Tuning a nanobody against a DUF4168 domain-containing protein

The target, a DUF4168 domain-containing protein from Hymenobacteraceae: MKTILFSTCLFLALAFSASAQEAPKNDAVEKTSVSISRRMVQEMGLNEVDFIQVRNLNQERLQKAAQASRTYDNDPSSLETALREIDEEFETKLFRILSNRQLEAYAEFKLKPEGNFLSLVQQVSPKSKKKR

The starting binder, a nanobody: EVQLVESGGGVVQPGRSLRLSCAASGFTFSDYAMHWVRQAPGKGLEWIGNIGRGGTAYYNPSLKSLVTISRDDSTNTLYLQMNSLRAEDTAIYYCAKGGLELALLYSSGRFGYWGKGTLVTVSS

Backbone model:
């Protein structure tokens, strides 16, 4: 297995701080955030104000997921924990703005492949090398 | 296997308080956010709130100030304190582990992976 890409990703992730700097722009995060948010409008009947809030929440969770994927590339247990926490934070904020009917629709959507958080994370994560 | 057992329900008069418990087993309780939901007769599930790994709780805005969620990680127990109970608080109350398990509860109704809940009846 070539380690050069992992070493570069690890150094970049270690040098990157979210505390005082804007996160770098990520086209995959922006595209995926818009795409999933439009699907949620269709699935749950969101109005325009809720769509804007939901898009911002999706952008936040997918940006964090992309960062966690870089940070924990060689640590599947820590990655799983980080992703669970990220999605729980997203849902906590989401559940406060959804009606009961919309939450039921969200729950059904989440069980579908296109609504599953792990599937969304794959769309924003760096490609990993496959073992032969 | 994950097991969640709710208790503490019963018949109470309006205006009174009640504390529900949820005993958890089969998973590392301290690693997960935990949720309370309820289902009034003839209605769908209503999310009450959750409590995260650090003990910070968040509530459905319509129920804020009426409920308090707490957890005791040393006993694997989740609590729901309800105050100033009203007739519309009559429902079966369920606890749920967060993530896909909560989604399964909403999709399958109240009987999938979860216990029977605990019935709270608020009546004179």

The site is helical, running from charged target Arg84, Glu85 and Glu88 past target Thr92 to the hydrophobic side chains of target Phe95, Leu103, Ala107 and Leu111. The binder's CDR1 and CDR2 loops meet the charged end, while CDR3 covers the hydrophobic end.

All structures and outcomes here are computed, not measured. Numbering is sequential along each chain rather than by an antibody scheme, and residues belong to the binder unless marked as the target's. Each trial mutates the incumbent, the best design so far, and only improvements carry forward.

Trial 1. In CDR1, Tyr32 rests on target Arg84 and His35 on target Phe95, while CDR3's Ser107 grazes target Ala107, Glu108 and Leu111. Does the binder attach better after Y32H, H35I and S107K?

Prediction: No, far less well. No reliable binding position emerges, so the cause cannot be traced.

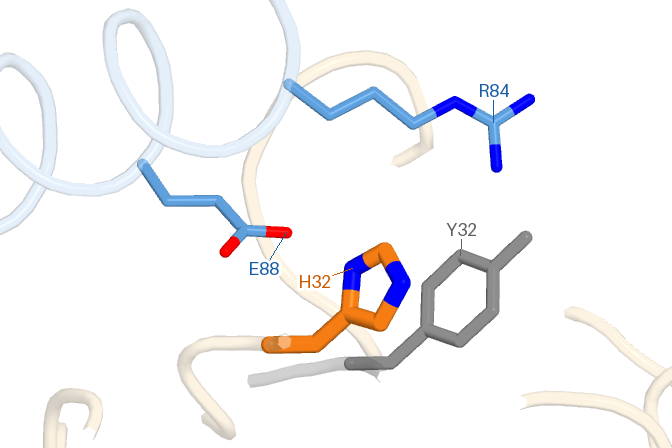
Y32H beside target Arg84 and Glu88, with the old side chain gray, the new one orange and target residues blue. Each close-up shows one of several predicted models, with close polar atoms joined by dashes; the text counts only contacts that most of the models share.

Trial 2. In CDR3, Gly99 brushes target Lys110, Leu104 meets target Leu111, and Tyr106 covers target Leu103, Glu104 and Ala107. Should G99P with L104A and Y106L be avoided?

Prediction: Yes, binding drops sharply. The binder's placement becomes uncertain; proline may constrain the loop while the smaller side chains cover less surface.

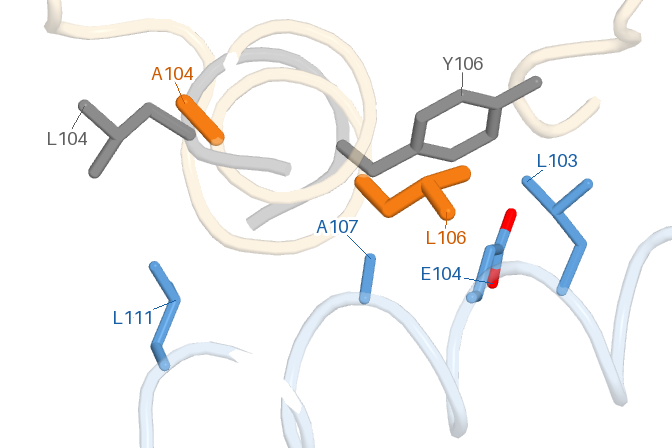
Y106L and L104A overlaid on the earlier pose, near target Leu103 and Leu111.

Trial 3. Tyr32 touches target Arg84, neighboring Ala33 target Glu88, and CDR2's Tyr58 target Thr92. Do Y32L, A33K and Y58N improve or spoil binding?

Prediction: They spoil it badly. No dependable pose remains, perhaps because two rings are lost or lysine lacks room.

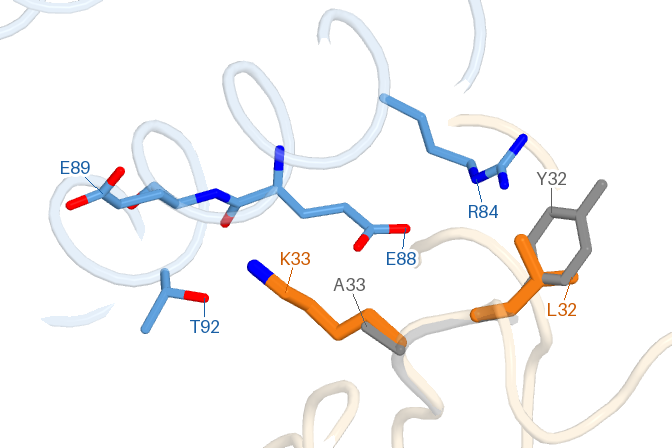
A33K and Y32L overlaid on the earlier pose, near target Arg84 and Glu88.

Trial 4. His35 contacts target Phe95, CDR2's Arg53 forms a salt bridge with target Glu85, and CDR3's Leu100 skims target Lys110 and Leu111. Is attachment better after H35Y, R53Q and L100M?

Prediction: No, much worse. The binder cannot be placed reliably. Neutral glutamine cannot keep the salt bridge, which may contribute.

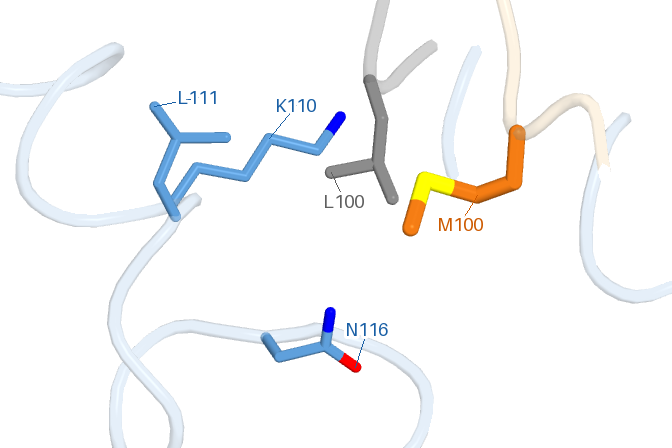
L100M overlaid on the earlier pose, near target Lys110 and Leu111.

Trial 5. CDR2's Gly52 has no consistent target contact. Should G52L be avoided?

Prediction: No, it boosts binding, and the variant becomes the incumbent. Leu52 only grazes target Thr92, but Ala33 gains a backbone hydrogen bond to target Glu88. Replacing flexible glycine may help indirectly by settling the neighboring loops.

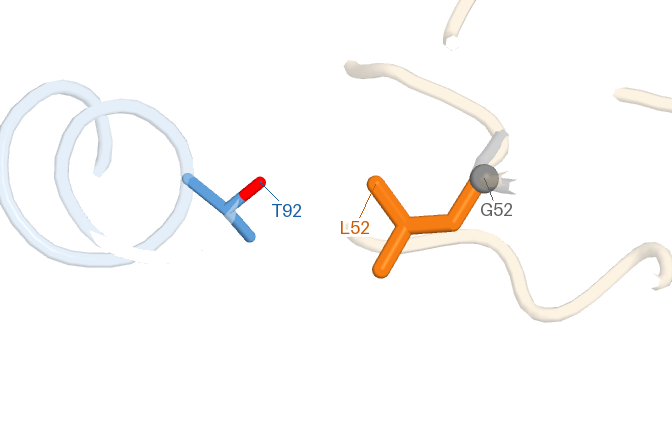
G52L beside target Thr92.

Trial 6. Gly99 brushes target Lys110, while Ala103 and Leu104, also in CDR3, lie against target Leu111. Do G99R, A103V and L104I help or harm binding?

Prediction: They harm it greatly. No convincing pose emerges; added bulk and branching near the backbone may fit this loop poorly.

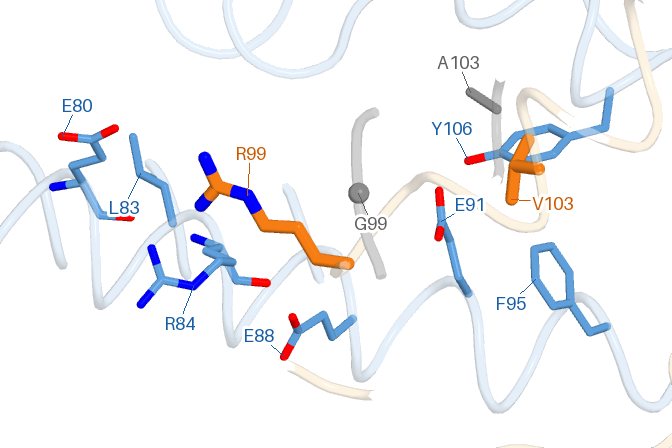
A103V and G99R overlaid on the earlier pose, with target Glu88, Glu91 and Phe95.

Trial 7. Tyr32 meets target Arg84, Leu104 target Leu111, and Tyr106 target Leu103 and Ala107. Does the binder hold better after Y32T, L104P and Y106A?

Prediction: No, far less well. Its position becomes uncertain, plausibly because side chains shrink at both ends of the interface.

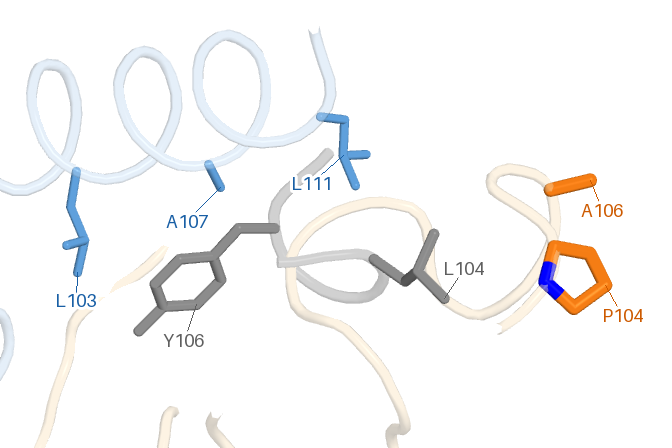
Y106A and L104P overlaid on the earlier pose, near target Leu103, Ala107 and Leu111.

Trial 8. Ala33 touches target Glu88 and hydrogen-bonds to it through the backbone, CDR2's Gly54 lacks a steady contact, and Tyr106 covers target Leu103 and Ala107. Should A33S with G54K and Y106L be avoided?

Prediction: No, binding improves, and all three carry forward. Ser33 touches and hydrogen-bonds to target Glu88, Leu106 retains target Leu103, and Lys54 finds no steady partner. These contacts do not explain the gain.

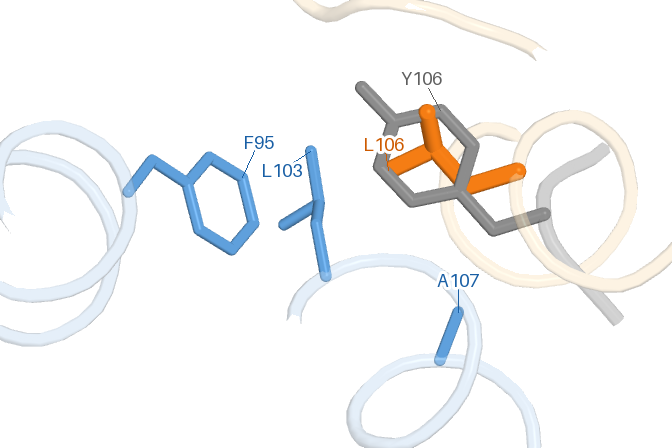
Y106L beside target Phe95, Leu103 and Ala107.

Trial 9. Lys54 makes no lasting target contact. Does the reversal K54G improve or spoil binding?

Prediction: It spoils it severely. Gly54 has no steady partner either, yet Ala103 loses target Ala107. Lysine therefore matters in this design, perhaps through loop shape or long-range attraction to the target's glutamates.

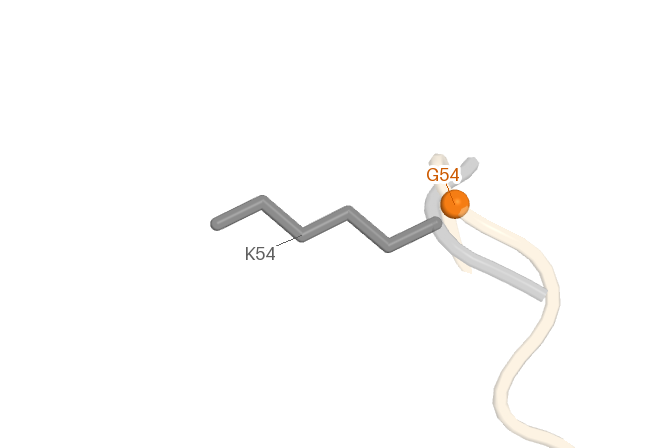
K54G, with no target residue close enough to draw.

Trial 10. Tyr32 rests on target Arg84; in CDR2, Arg53 now only grazes target Glu85, and Tyr59 brushes target Arg96. Is attachment better after Y32R, R53D and Y59W?

Prediction: No, much worse. Arg32 gains a salt bridge to target Glu88 and Trp59 a backbone hydrogen bond to target Arg96. However, Arg32 sits beside target Arg84 and Asp53 beside target Glu85, so like-charge repulsion probably outweighs those gains.

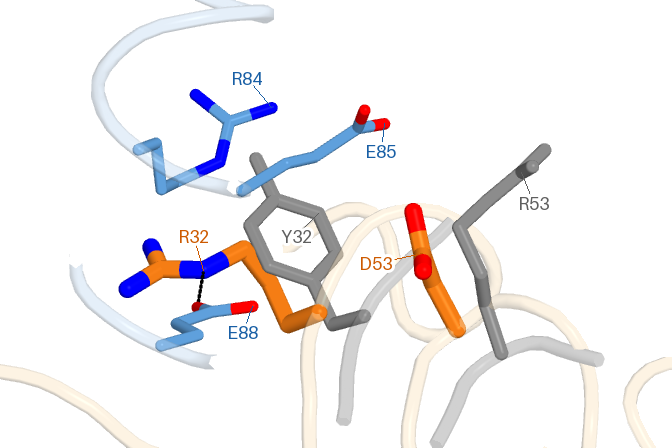
Y32R and R53D beside target Arg84, Glu85 and Glu88.

Trial 11. Ser33 hydrogen-bonds to target Glu88, Gly99 skims target Lys110, and Leu104 meets target Leu111. Should S33T with G99F and L104A be avoided?

Prediction: Yes, binding drops steeply. Thr33 keeps the hydrogen bond and Phe99 reaches target Glu91, Phe95, Leu103, Tyr106, Ala107 and Lys110, but Ala104 loses its partner. The ring's broad contact apparently cannot offset lost packing or loop strain.

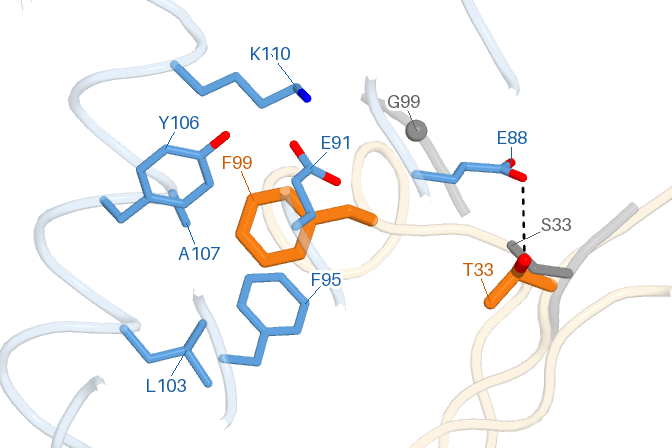
G99F and S33T with target Glu88, Phe95 and Lys110.

Trial 12. Tyr58 lies against target Thr92 and Arg96, Leu106 against target Leu103, and Ser107 against target Ala107 and Glu108. Do Y58F, L106N and S107A help or harm binding?

Prediction: They harm it greatly. The binder shifts: Phe58 keeps only target Thr92, Asn106 merely grazes target Leu111, and Ala107 has no steady contact. Polar asparagine may be a poor substitute for a hydrophobic anchor.

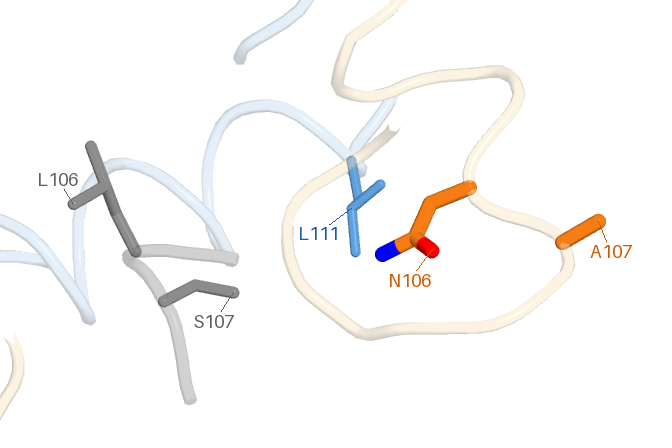
L106N and S107A near target Leu111, with the old binder overlaid on the new pose.

Trial 13. Arg53 brushes target Glu85, Leu100 rests on target Lys110, and Ser107 meets target Ala107 and Glu108. Does the binder attach better after R53P, L100D and S107R?

Prediction: No, less well. Pro53 grazes target Glu88, Arg107 contacts target Glu108 and Leu111, and Asp100 only skims target Lys110 and Leu111. Leucine may suit the lysine's hydrocarbon stem better than aspartate does.

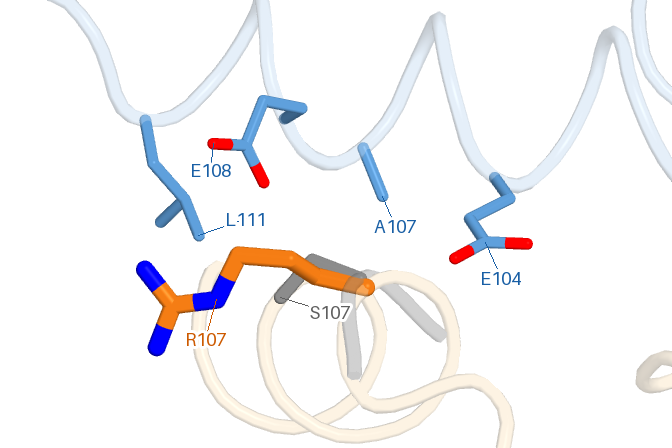
S107R beside target Glu108 and Leu111.

Trial 14. In CDR3, Gly98 has no steady partner, Gly99 grazes target Lys110, and Leu104 touches target Leu111. Should G98F with G99F and L104A be avoided?

Prediction: Yes, binding falls sharply. Phe98 finds no partner, Phe99 meets target Phe95 and Leu103, and Ala104 retains target Leu111. His35 and Leu102 both lose target Phe95, suggesting that the new rings disrupt existing packing.

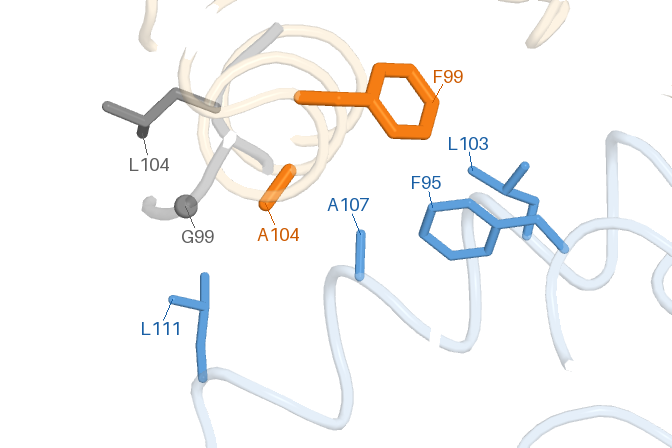
G99F and L104A near target Phe95 and Leu111, with the old binder overlaid on the new pose.

Trial 15. Leu106 sits against target Leu103. Does L106F improve or spoil binding?

Prediction: It weakens it. Phe106 keeps that contact, and CDR1's Asp31 gains a backbone hydrogen bond to target Arg84, so the contacts leave the decline unexplained. Leucine may simply fit better than a flat ring.

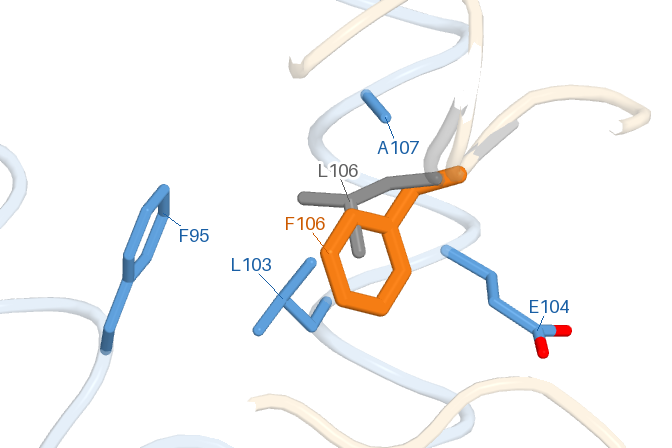
L106F beside target Phe95 and Leu103.

Trial 16. Ser33 hydrogen-bonds to target Glu88, Gly99 brushes target Lys110, and Leu106 meets target Leu103. Is attachment better after S33Y, G99F and L106R?

Prediction: No, far worse. No trustworthy pose emerges. All three residues grow, so crowding is a plausible cause.

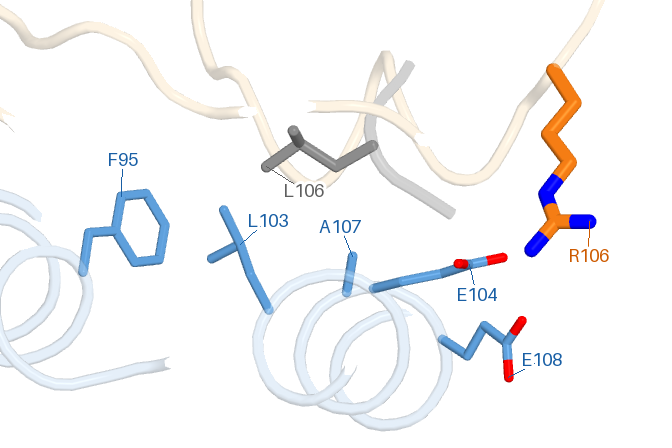
L106R overlaid on the earlier pose, near target Leu103 and Glu104.

Trial 17. Ser33 hydrogen-bonds to target Glu88, Ser107 touches target Ala107 and Glu108, and CDR3's Ser108 lacks a steady contact. Should S33A with S107T and S108G be avoided?

Prediction: No, binding improves, giving a new incumbent. Ala33 holds target Glu88 through its backbone, Thr107 keeps serine's partners, and Gly108 remains free. Elsewhere, Asp31 gains a backbone hydrogen bond to target Arg84, Arg110 a salt bridge to target Glu108, and Phe111 contact with target Leu111. CDR3 may settle closer, though no single mutation can be credited.

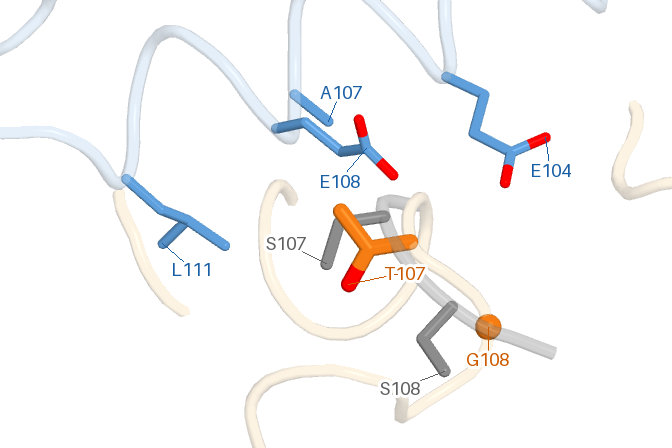
S107T and S108G beside target Ala107, Glu108 and Leu111.

Trial 18. Gly98 lacks a steady contact, Gly99 skims target Lys110, and CDR3's Arg110 pairs with target Glu108. Do G98Y, G99F and R110Y improve or spoil binding?

Prediction: They spoil it badly. The binder shifts, with Tyr98 meeting target Arg84 and Phe99 target Phe95. Tyr110 cannot form the salt bridge, and Thr107 and Phe111 lose packing, which probably costs more than the rings add.

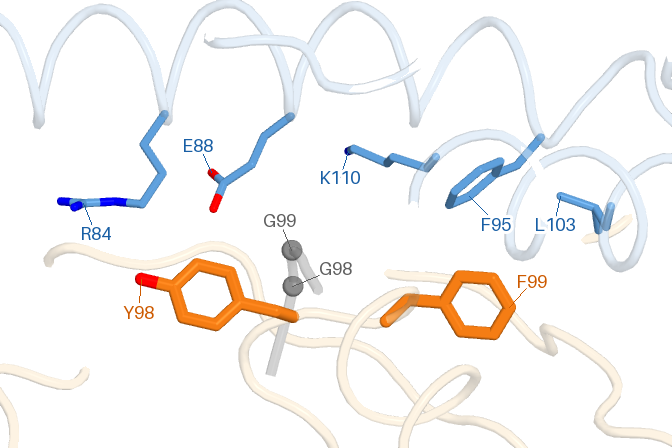
G98Y and G99F with target Arg84 and Phe95.

The best design comes from trial 17. It carries G52L, G54K, Y106L, S107T and S108G, with position 33 back to alanine, and is predicted to bind far better than the start, with a confidently modelled interface.

Its sequence: EVQLVESGGGVVQPGRSLRLSCAASGFTFSDYAMHWVRQAPGKGLEWIGNILRKGTAYYNPSLKSLVTISRDDSTNTLYLQMNSLRAEDTAIYYCAKGGLELALLLTGGRFGYWGKGTLVTVSS

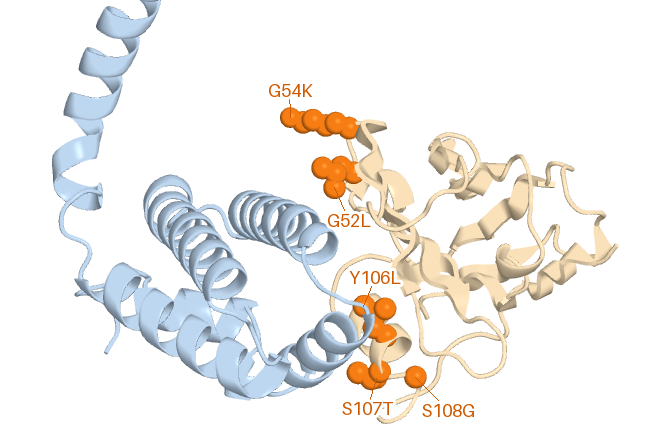
The final complex, with the target pale blue, the binder pale orange and side chains that differ from the start as orange spheres.

At the charged end, the predictions favor Tyr32 against target Arg84, a small residue at 33 hydrogen-bonded to target Glu88, and positive Arg53 opposite target Glu85. Leu52 and Lys54 each beat glycine in single mutations despite little or no direct contact. In the middle, Asn50 and Tyr58 hold target Thr92, while His35, framework Trp47 and Leu102 gather around target Phe95.

At the hydrophobic end, they favor aliphatic side chains: Ala103 and Leu104 against target Leu111, and leucine over phenylalanine at 106 against target Leu103. Leu100, Thr107 and Phe111 extend the packing, and positive Arg110 pairs with target Glu108.

The predictions argue against placing like charges together, stripping hydrophobic side chains from CDR3, and replacing Gly98 or Gly99 with bulky residues, even when that adds contacts. These warnings rest on combined mutations, so each position's share remains uncertain.